The target was the Spermatogenesis-associated protein 6 N-terminal domain-containing protein from Monotremata.

Target sequence: MPLKLSVELEIRAVTCQGAFLPEKNVYLSVCNLNQYRATECFPPVFPIEIQHTMNFEKVFRNASEPADILELLECYTTKFELIQLVHPEGEILAFYEENTRQFLFPESTLPSSNDKVDREVVMKKIRGFPDLAPKIEFSTQTSIKDIPSSLRMRFVEENLRVLRSALCNQEESNQEKQE

Starting minibinder sequence: PKISEEELEEIVSEILEEFKKMNPDFDPDEILPALREGIRLYYQLYGGENRKRMIFIITNFFAVYV

This is the structural model for those sequences.
Amino acid sequence: MPLKLSVELEIRAVTCQGAFLPEKNVYLSVCNLNQYRATECFPPVFPIEIQHTMNFEKVFRNASEPADILELLECYTTKFELIQLVHPEGEILAFYEENTRQFLFPESTLPSSNDKVDREVVMKKIRGFPDLAPKIEFSTQTSIKDIPSSLRMRFVEENLRVLRSALCNQEESNQEKQE
Amino acid sequence: PKISEEELEEIVSEILEEFKKMNPDFDPDEILPALREGIRLYYQLYGGENRKRMIFIITNFFAVYV
Repeated sequence: MPLKLSVELEIRAVTCQGAFLPEKNVYLSVCNLNQYRATECFPPVFPIEIQHTMNFEKVFRNASEPADILELLECYTTKFELIQLVHPEGEILAFYEENTRQFLFPESTLPSSNDKVDREVVMKKIRGFPDLAPKIEFSTQTSIKDIPSSLRMRFVEENLRVLRSALCNQEESNQEKQE
Repeated sequence: PKISEEELEEIVSEILEEFKKMNPDFDPDEILPALREGIRLYYQLYGGENRKRMIFIITNFFAVYV
């Protein structure tokens, strides 16, 4: 029976003592479960108070128990990138990556509850940080639920409605980032 | 603007290659109708001028099933 993993990622802030960056906006890009999300753009003044919630879902057709999900998650990498808009494509200033099993279920415990996990991680510097590396403050809340096979098509149809809404809003978001 | 069936299937093929990179064992049969509808919707809203952007957005959206 397929299982659905649901992740709520709340990005609270990016902090860095002593940072000095050009006056171009920054944003955080996240790749989780092979899915990309991005925050709004912010002035490069630390601490950057983001307070942005991202949601990720993944259907695992080859898993029958929650423990199977944990093994499958070992095949994924979660990556944060701090990107500065010094040119249209942006430049990566720092990043953090971690195995997704560890990212979502630190300390290797089974997901017996939907408890919120608060974390702070130190990013790896690439440029713009001559002294201390930036840190990301965030939380995750992860759940796993059964999805009966007979409901899979309805689930896809609901996500198509979500796609329509996202596409209608994307032109506005791109204009903001391209300013 | 309406996408031709030939162009639609070309875009489907490109997206399925991205899915194979994500999951080599992925069987797309259940999602193909929704994938085609998603491509048609994008084309209706934005046309086909930026194919790489269309492929990225739609691939990113359907990755939940891959």

None of these binders was made or tested; all structures and binding effects were computed.

## Trial 1: Leu45→Lys

The starting design served as the reference, the best design so far. It could not be placed reliably on the target, so its contacts were unknown, including those of Leu45 in its second helix. Leu45→Lys seemed to hurt predicted binding. The variant's placement was also uncertain, though a charged side chain may have suited this site less than a hydrophobic one.

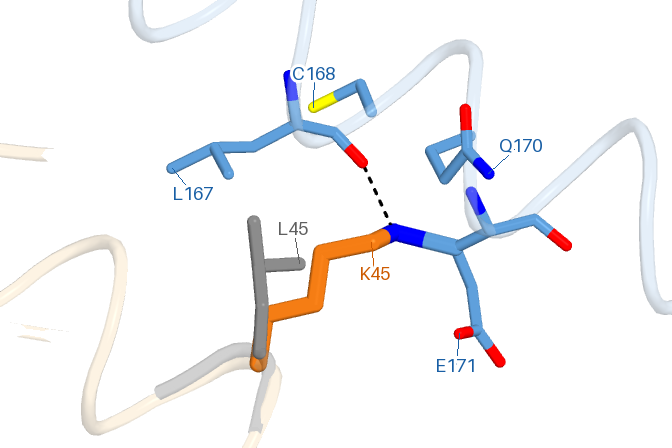
Leu45→Lys near target Leu167 and Cys168, with the old binder laid onto the new pose (old side chain gray, new one orange, target residues blue). Dashes in these pictures mark polar contacts in a single prediction; the discussion ignores those that don't recur across predictions.

## Trial 2: Leu41→Ile

Binder Leu41, one turn earlier, had no known partners. With Leu41→Ile, the binder ranked alongside the reference in predicted binding, and the mutation was not kept. No dependable pose emerged; the similar size and hydrophobicity of the two residues may explain the tie.

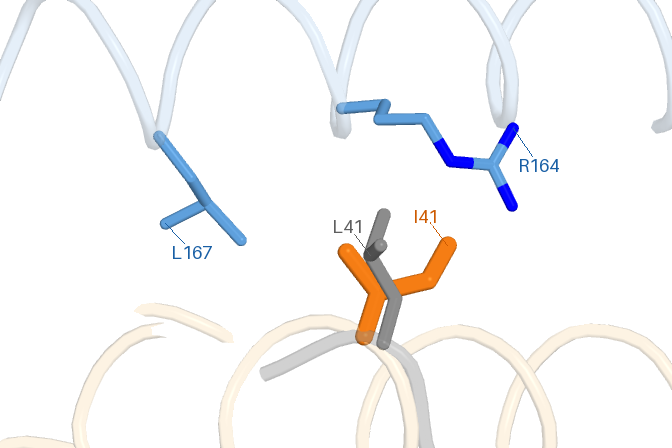
Leu41→Ile beside target Arg164 and Leu167.

## Trial 3: Glu30→Gln

Glu30→Gln removed a negative charge from the binder's second helix, at a site with unknown contacts. When this mutation was made, predicted binding went down. The pose remained unresolved, but glutamine nearly preserves glutamate's shape, so the lost charge was a plausible cause.

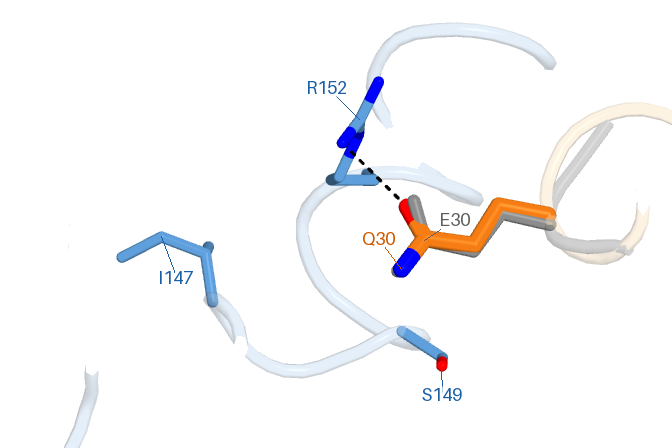
Glu30→Gln near target Ile147, Ser149 and Arg152, with the old binder laid onto the new pose.

## Trial 4: Phe61→Val

Phe61, in the binder's third helix and without assigned contacts, gave way to the smaller valine. The variant was predicted to bind about as well as the reference and was not retained. Val61 did rest against Leu163 in a target helix, but that contact brought no overall gain.

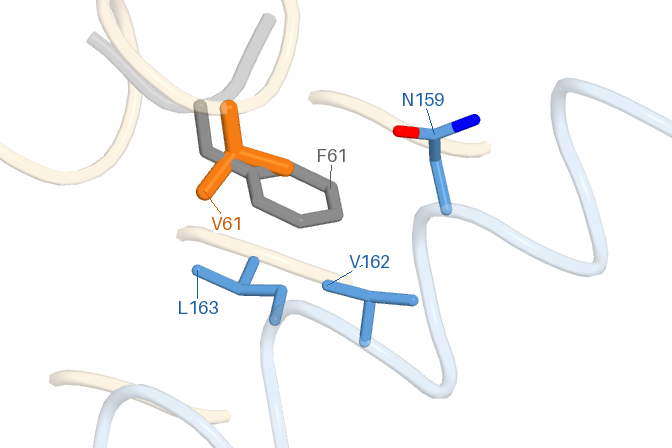
Phe61→Val with target Asn159, Val162 and Leu163.

## Trial 5: Arg53→Tyr and Tyr65→Ile

Arg53→Tyr and Tyr65→Ile together altered the binder's third helix, where neither old residue had known partners. This variant was predicted to bind less tightly than the reference. It had no trustworthy pose, and the effects of losing a charge at one site and an aromatic ring at the other could not be separated.

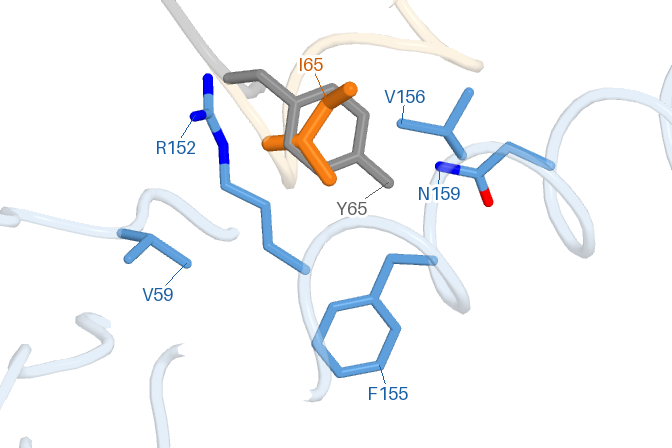
Tyr65→Ile with target Val59, Phe155, Val156 and Asn159.

## Trial 6: Glu37→Phe

Glu37→Phe put an aromatic ring in the binder's second helix, replacing an acid whose contacts were unknown. The mutation appeared to harm modelled binding. With the variant's position also unsettled, no contacts explained the loss.

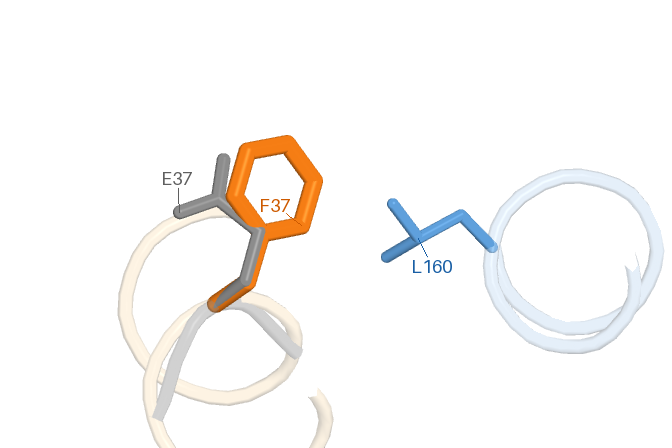
Glu37→Phe beside target Leu160, with the old binder laid onto the new pose.

## Trial 7: Glu30→Ser

Binder Glu30, still without a known partner, became a small, neutral serine. With Glu30→Ser, the binder ranked below the reference in predicted binding. No reliable contacts appeared, but the result again suggested a role for the negative charge.

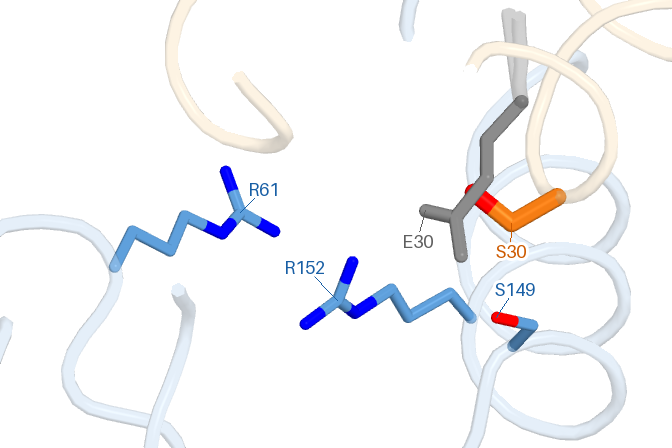
Glu30→Ser with target Arg61, Ser149 and Arg152.

## Trial 8: Tyr65→Arg

Tyr65 lay near the binder's C-terminus, its contacts undetermined. When it alone was changed to arginine, computed binding fell. The variant could not be placed with confidence; perhaps a flexible, charged side chain was a poor substitute for the aromatic ring.

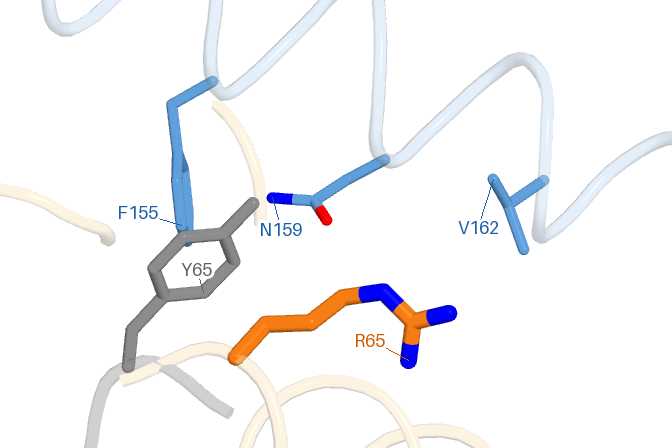
Tyr65→Arg near target Phe155, Asn159 and Val162, with the old binder laid onto the new pose.

## Trial 9: Asn60→Phe

Asn60 sat in the binder's third helix, with no established partners. The Asn60→Phe variant was predicted to bind the target worse. Its pose was uncertain, leaving both added bulk and the loss of a hydrogen-bonding amide as possible causes.

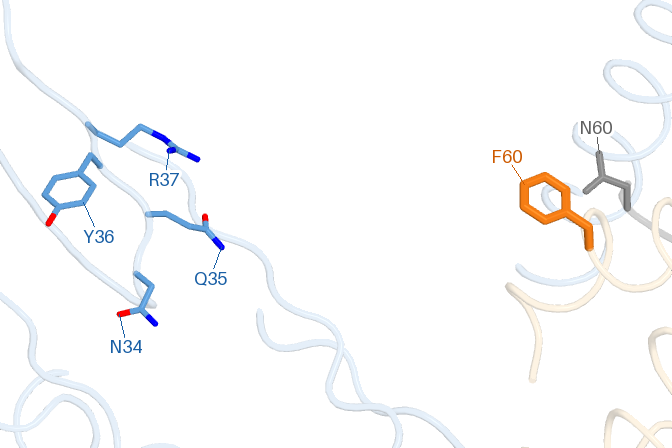
Asn60→Phe with target Asn34, Gln35, Tyr36 and Arg37.

## Trial 10: Glu30→Lys

Glu30→Lys reversed the charge at a binder position whose contacts remained unknown. The variant was expected to bind less tightly than the reference, which was still the starting design. Although no firm pose resulted, the outcome fitted a preference for an acidic residue here.

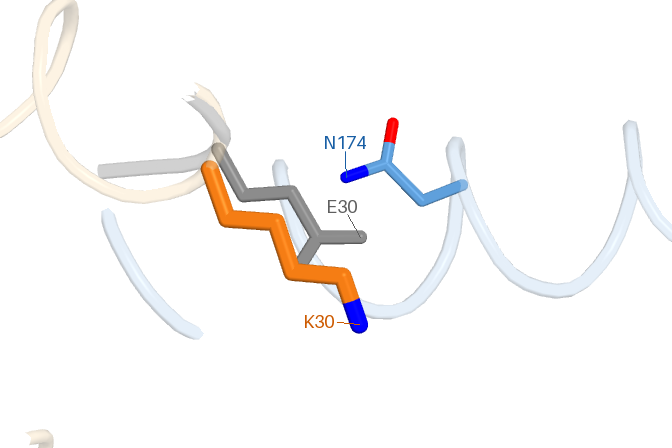
Glu30→Lys near target Asn174, with the old binder laid onto the new pose.

## Trial 11: Phe61→Gln and Ala63→Met

Two residues of the binder's third helix, neither with defined contacts, changed together: Phe61→Gln and Ala63→Met. The pair seemed to help predicted binding, and this variant became the reference.

The model now showed a definite pose. Gln61 lay against target Asn159 and Leu163 and formed hydrogen bonds with Asn159, involving both backbone and side-chain atoms. Met63 touched target Asn34 and Gln35, while its backbone hydrogen-bonded to target Lys58. Glutamine's amide probably suited the polar Asn159, and methionine offered more reach than alanine, but neither mutation could be credited alone.

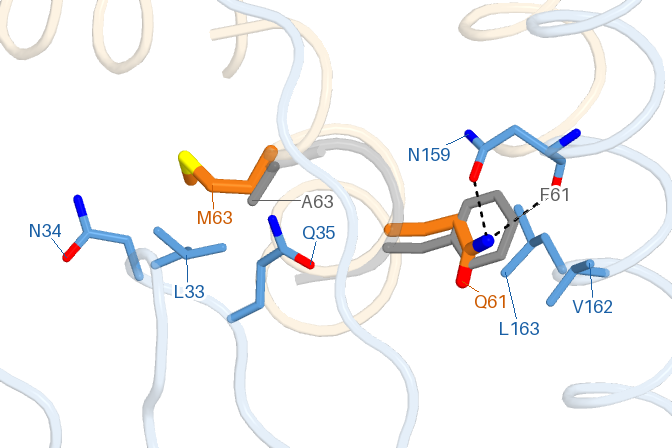
Phe61→Gln and Ala63→Met with target Asn34, Gln35, Asn159 and Leu163.

## Trial 12: Arg53→Leu

In the new reference, binder Arg53 hydrogen-bonded to target Asn174. With Arg53→Leu, the binder fell below the reference in predicted binding, and the mutation was dropped. The pose became uncertain again. Leucine's side chain cannot form hydrogen bonds, so losing arginine's long, polar reach may have mattered.

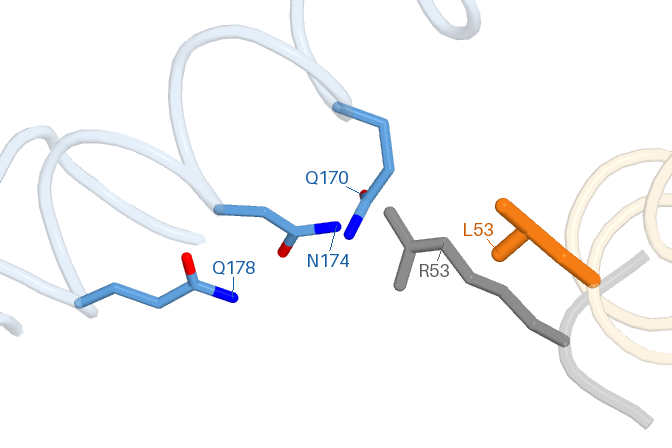
Arg53→Leu with target Gln170, Asn174 and Gln178.

## Trial 13: Asn60→Ser and Val64→Ala

Asn60→Ser and Val64→Ala shortened two side chains in the binder's third helix. Asn60 had touched target Tyr36 and hydrogen-bonded to its backbone. Val64 had contacted target Glu57, Lys58 and Phe155 and shared a backbone hydrogen bond with target Val59.

When both mutations were made, predicted binding dropped sharply, and neither was kept. No reliable pose survived. The shorter side chains may have failed to reach the target's strands, though either mutation could have been responsible.

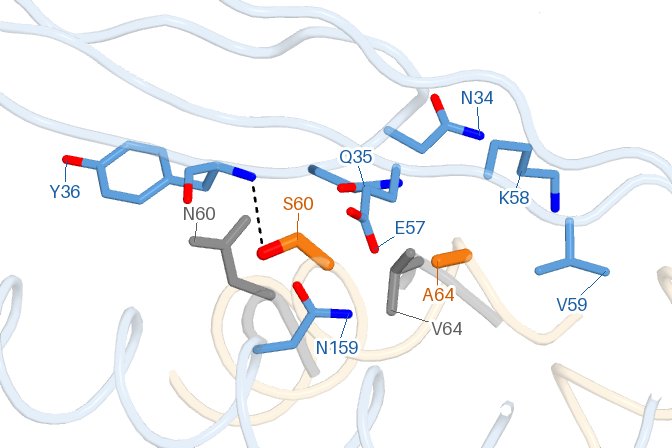
Asn60→Ser and Val64→Ala with target Tyr36, Glu57, Lys58 and Val59.

## Trial 14: Glu30→Arg

Binder Glu30 now lay against target Arg152 and formed a salt bridge with it. The Glu30→Arg variant was predicted to bind far worse and was discarded. It had no dependable pose. Arginine probably turned attraction to Arg152 into repulsion, and loss of the acid could also account for the glutamine, serine and lysine results.

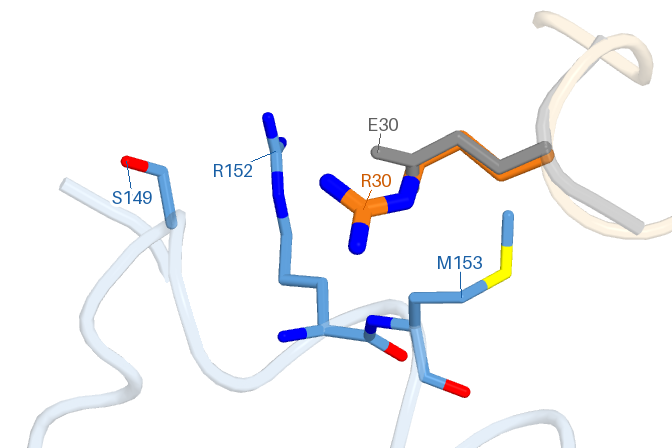
Glu30→Arg near target Ser149, Arg152 and Met153, with the variant laid onto the earlier design's pose.

## Trial 15: Val64→Lys

Val64→Lys placed a long, positive side chain where the binder's valine had touched target Glu57, Lys58 and Phe155. This variant was predicted to bind more tightly than the reference and replaced it.

Lys64 kept the backbone hydrogen bond with target Val59, formed a salt bridge with target Glu57 and hydrogen-bonded to target Asn159, lying against both of these last two residues. The polar links apparently outweighed the loss of valine's contacts with Lys58 and Phe155 and of the bond from binder Met63's backbone to target Lys58.

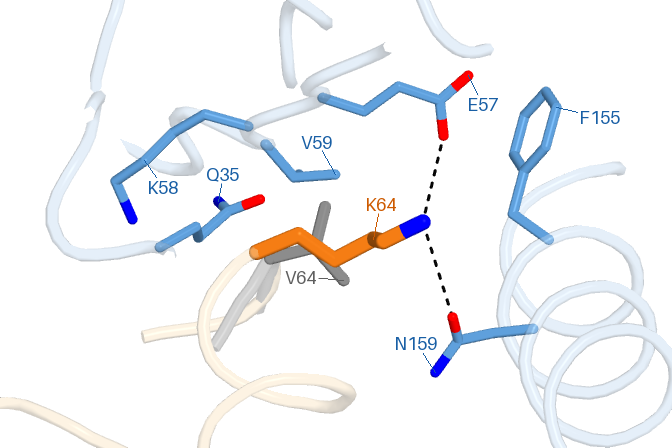
Val64→Lys with target Glu57, Lys58, Val59, Phe155 and Asn159.

## Trial 16: Tyr65→Phe

Binder Tyr65 rested against target Val59, Val156 and Asn159 and hydrogen-bonded to the backbone of target Phe155. Tyr65→Phe, which removed only the hydroxyl, seemed to help predicted binding greatly, and the variant became the reference.

Phe65 gave up the hydrogen bond, kept the other contacts and now also nestled against Phe155. This largely hydrophobic patch probably favored a plain ring, since burying a hydroxyl can cost more than its hydrogen bond repays. That reading also fitted the earlier loss with arginine; isoleucine was never tried alone.

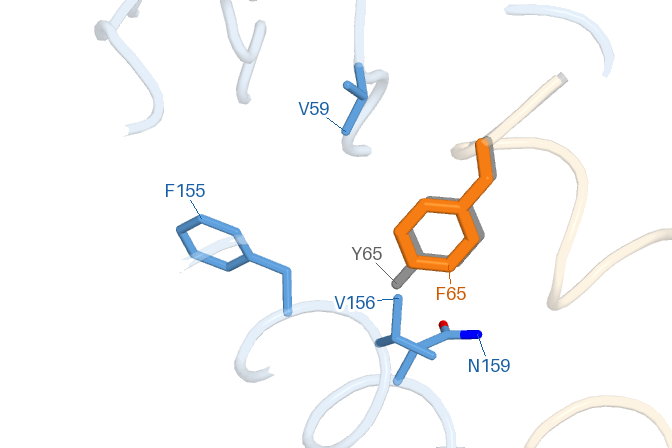
Tyr65→Phe with target Val59, Phe155, Val156 and Asn159.

## What the predictions favored

The best design carried Phe61→Gln, Ala63→Met, Val64→Lys and Tyr65→Phe. It ranked far above the start in predicted binding and had a confidently modelled interface.

Final sequence: PKISEEELEEIVSEILEEFKKMNPDFDPDEILPALREGIRLYYQLYGGENRKRMIFIITNQFMKFV

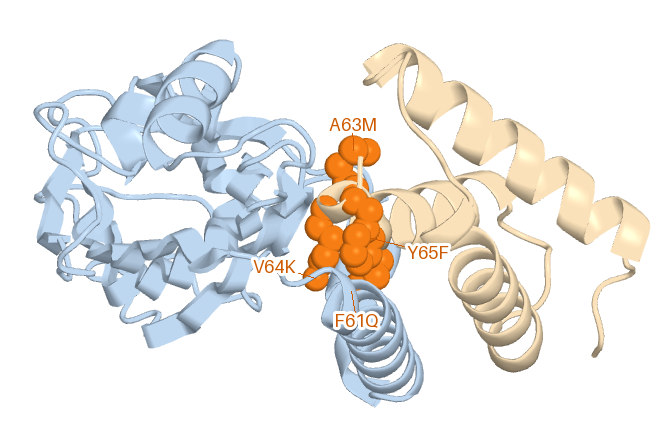
The final complex, with the target pale blue, the binder pale orange and side chains that differ from the start as orange spheres.

The predictions favored a binder whose third helix bridged the target's strands and the target helix around Asn159. They preferred phenylalanine at binder position 65, against target Val59, Phe155 and Val156, and lysine at 64, reaching target Glu57 and Asn159. Binder Gln61 and Met63 were supported only as a pair. Binder Asn60 supplied an amide for the backbone of target Tyr36, while binder Phe56 and Ile58, never varied, touched target Tyr36 and Leu163 respectively.

On the binder's second helix, the predictions favored glutamate at 30, opposite target Arg152, and hydrophobic residues at 41 and 45, which joined binder Tyr42 and Tyr46 around target Leu167. Binder Ala34 and Glu37 rested on target Leu160.

The binder changes to avoid, by these predictions, were neutralizing or reversing the charge at 30, adding positive charge at 45 or 65, placing phenylalanine at 37 or 60, and shortening 60 and 64 together. Replacing Arg53 was also disfavored, although it was not among the final design's contacts.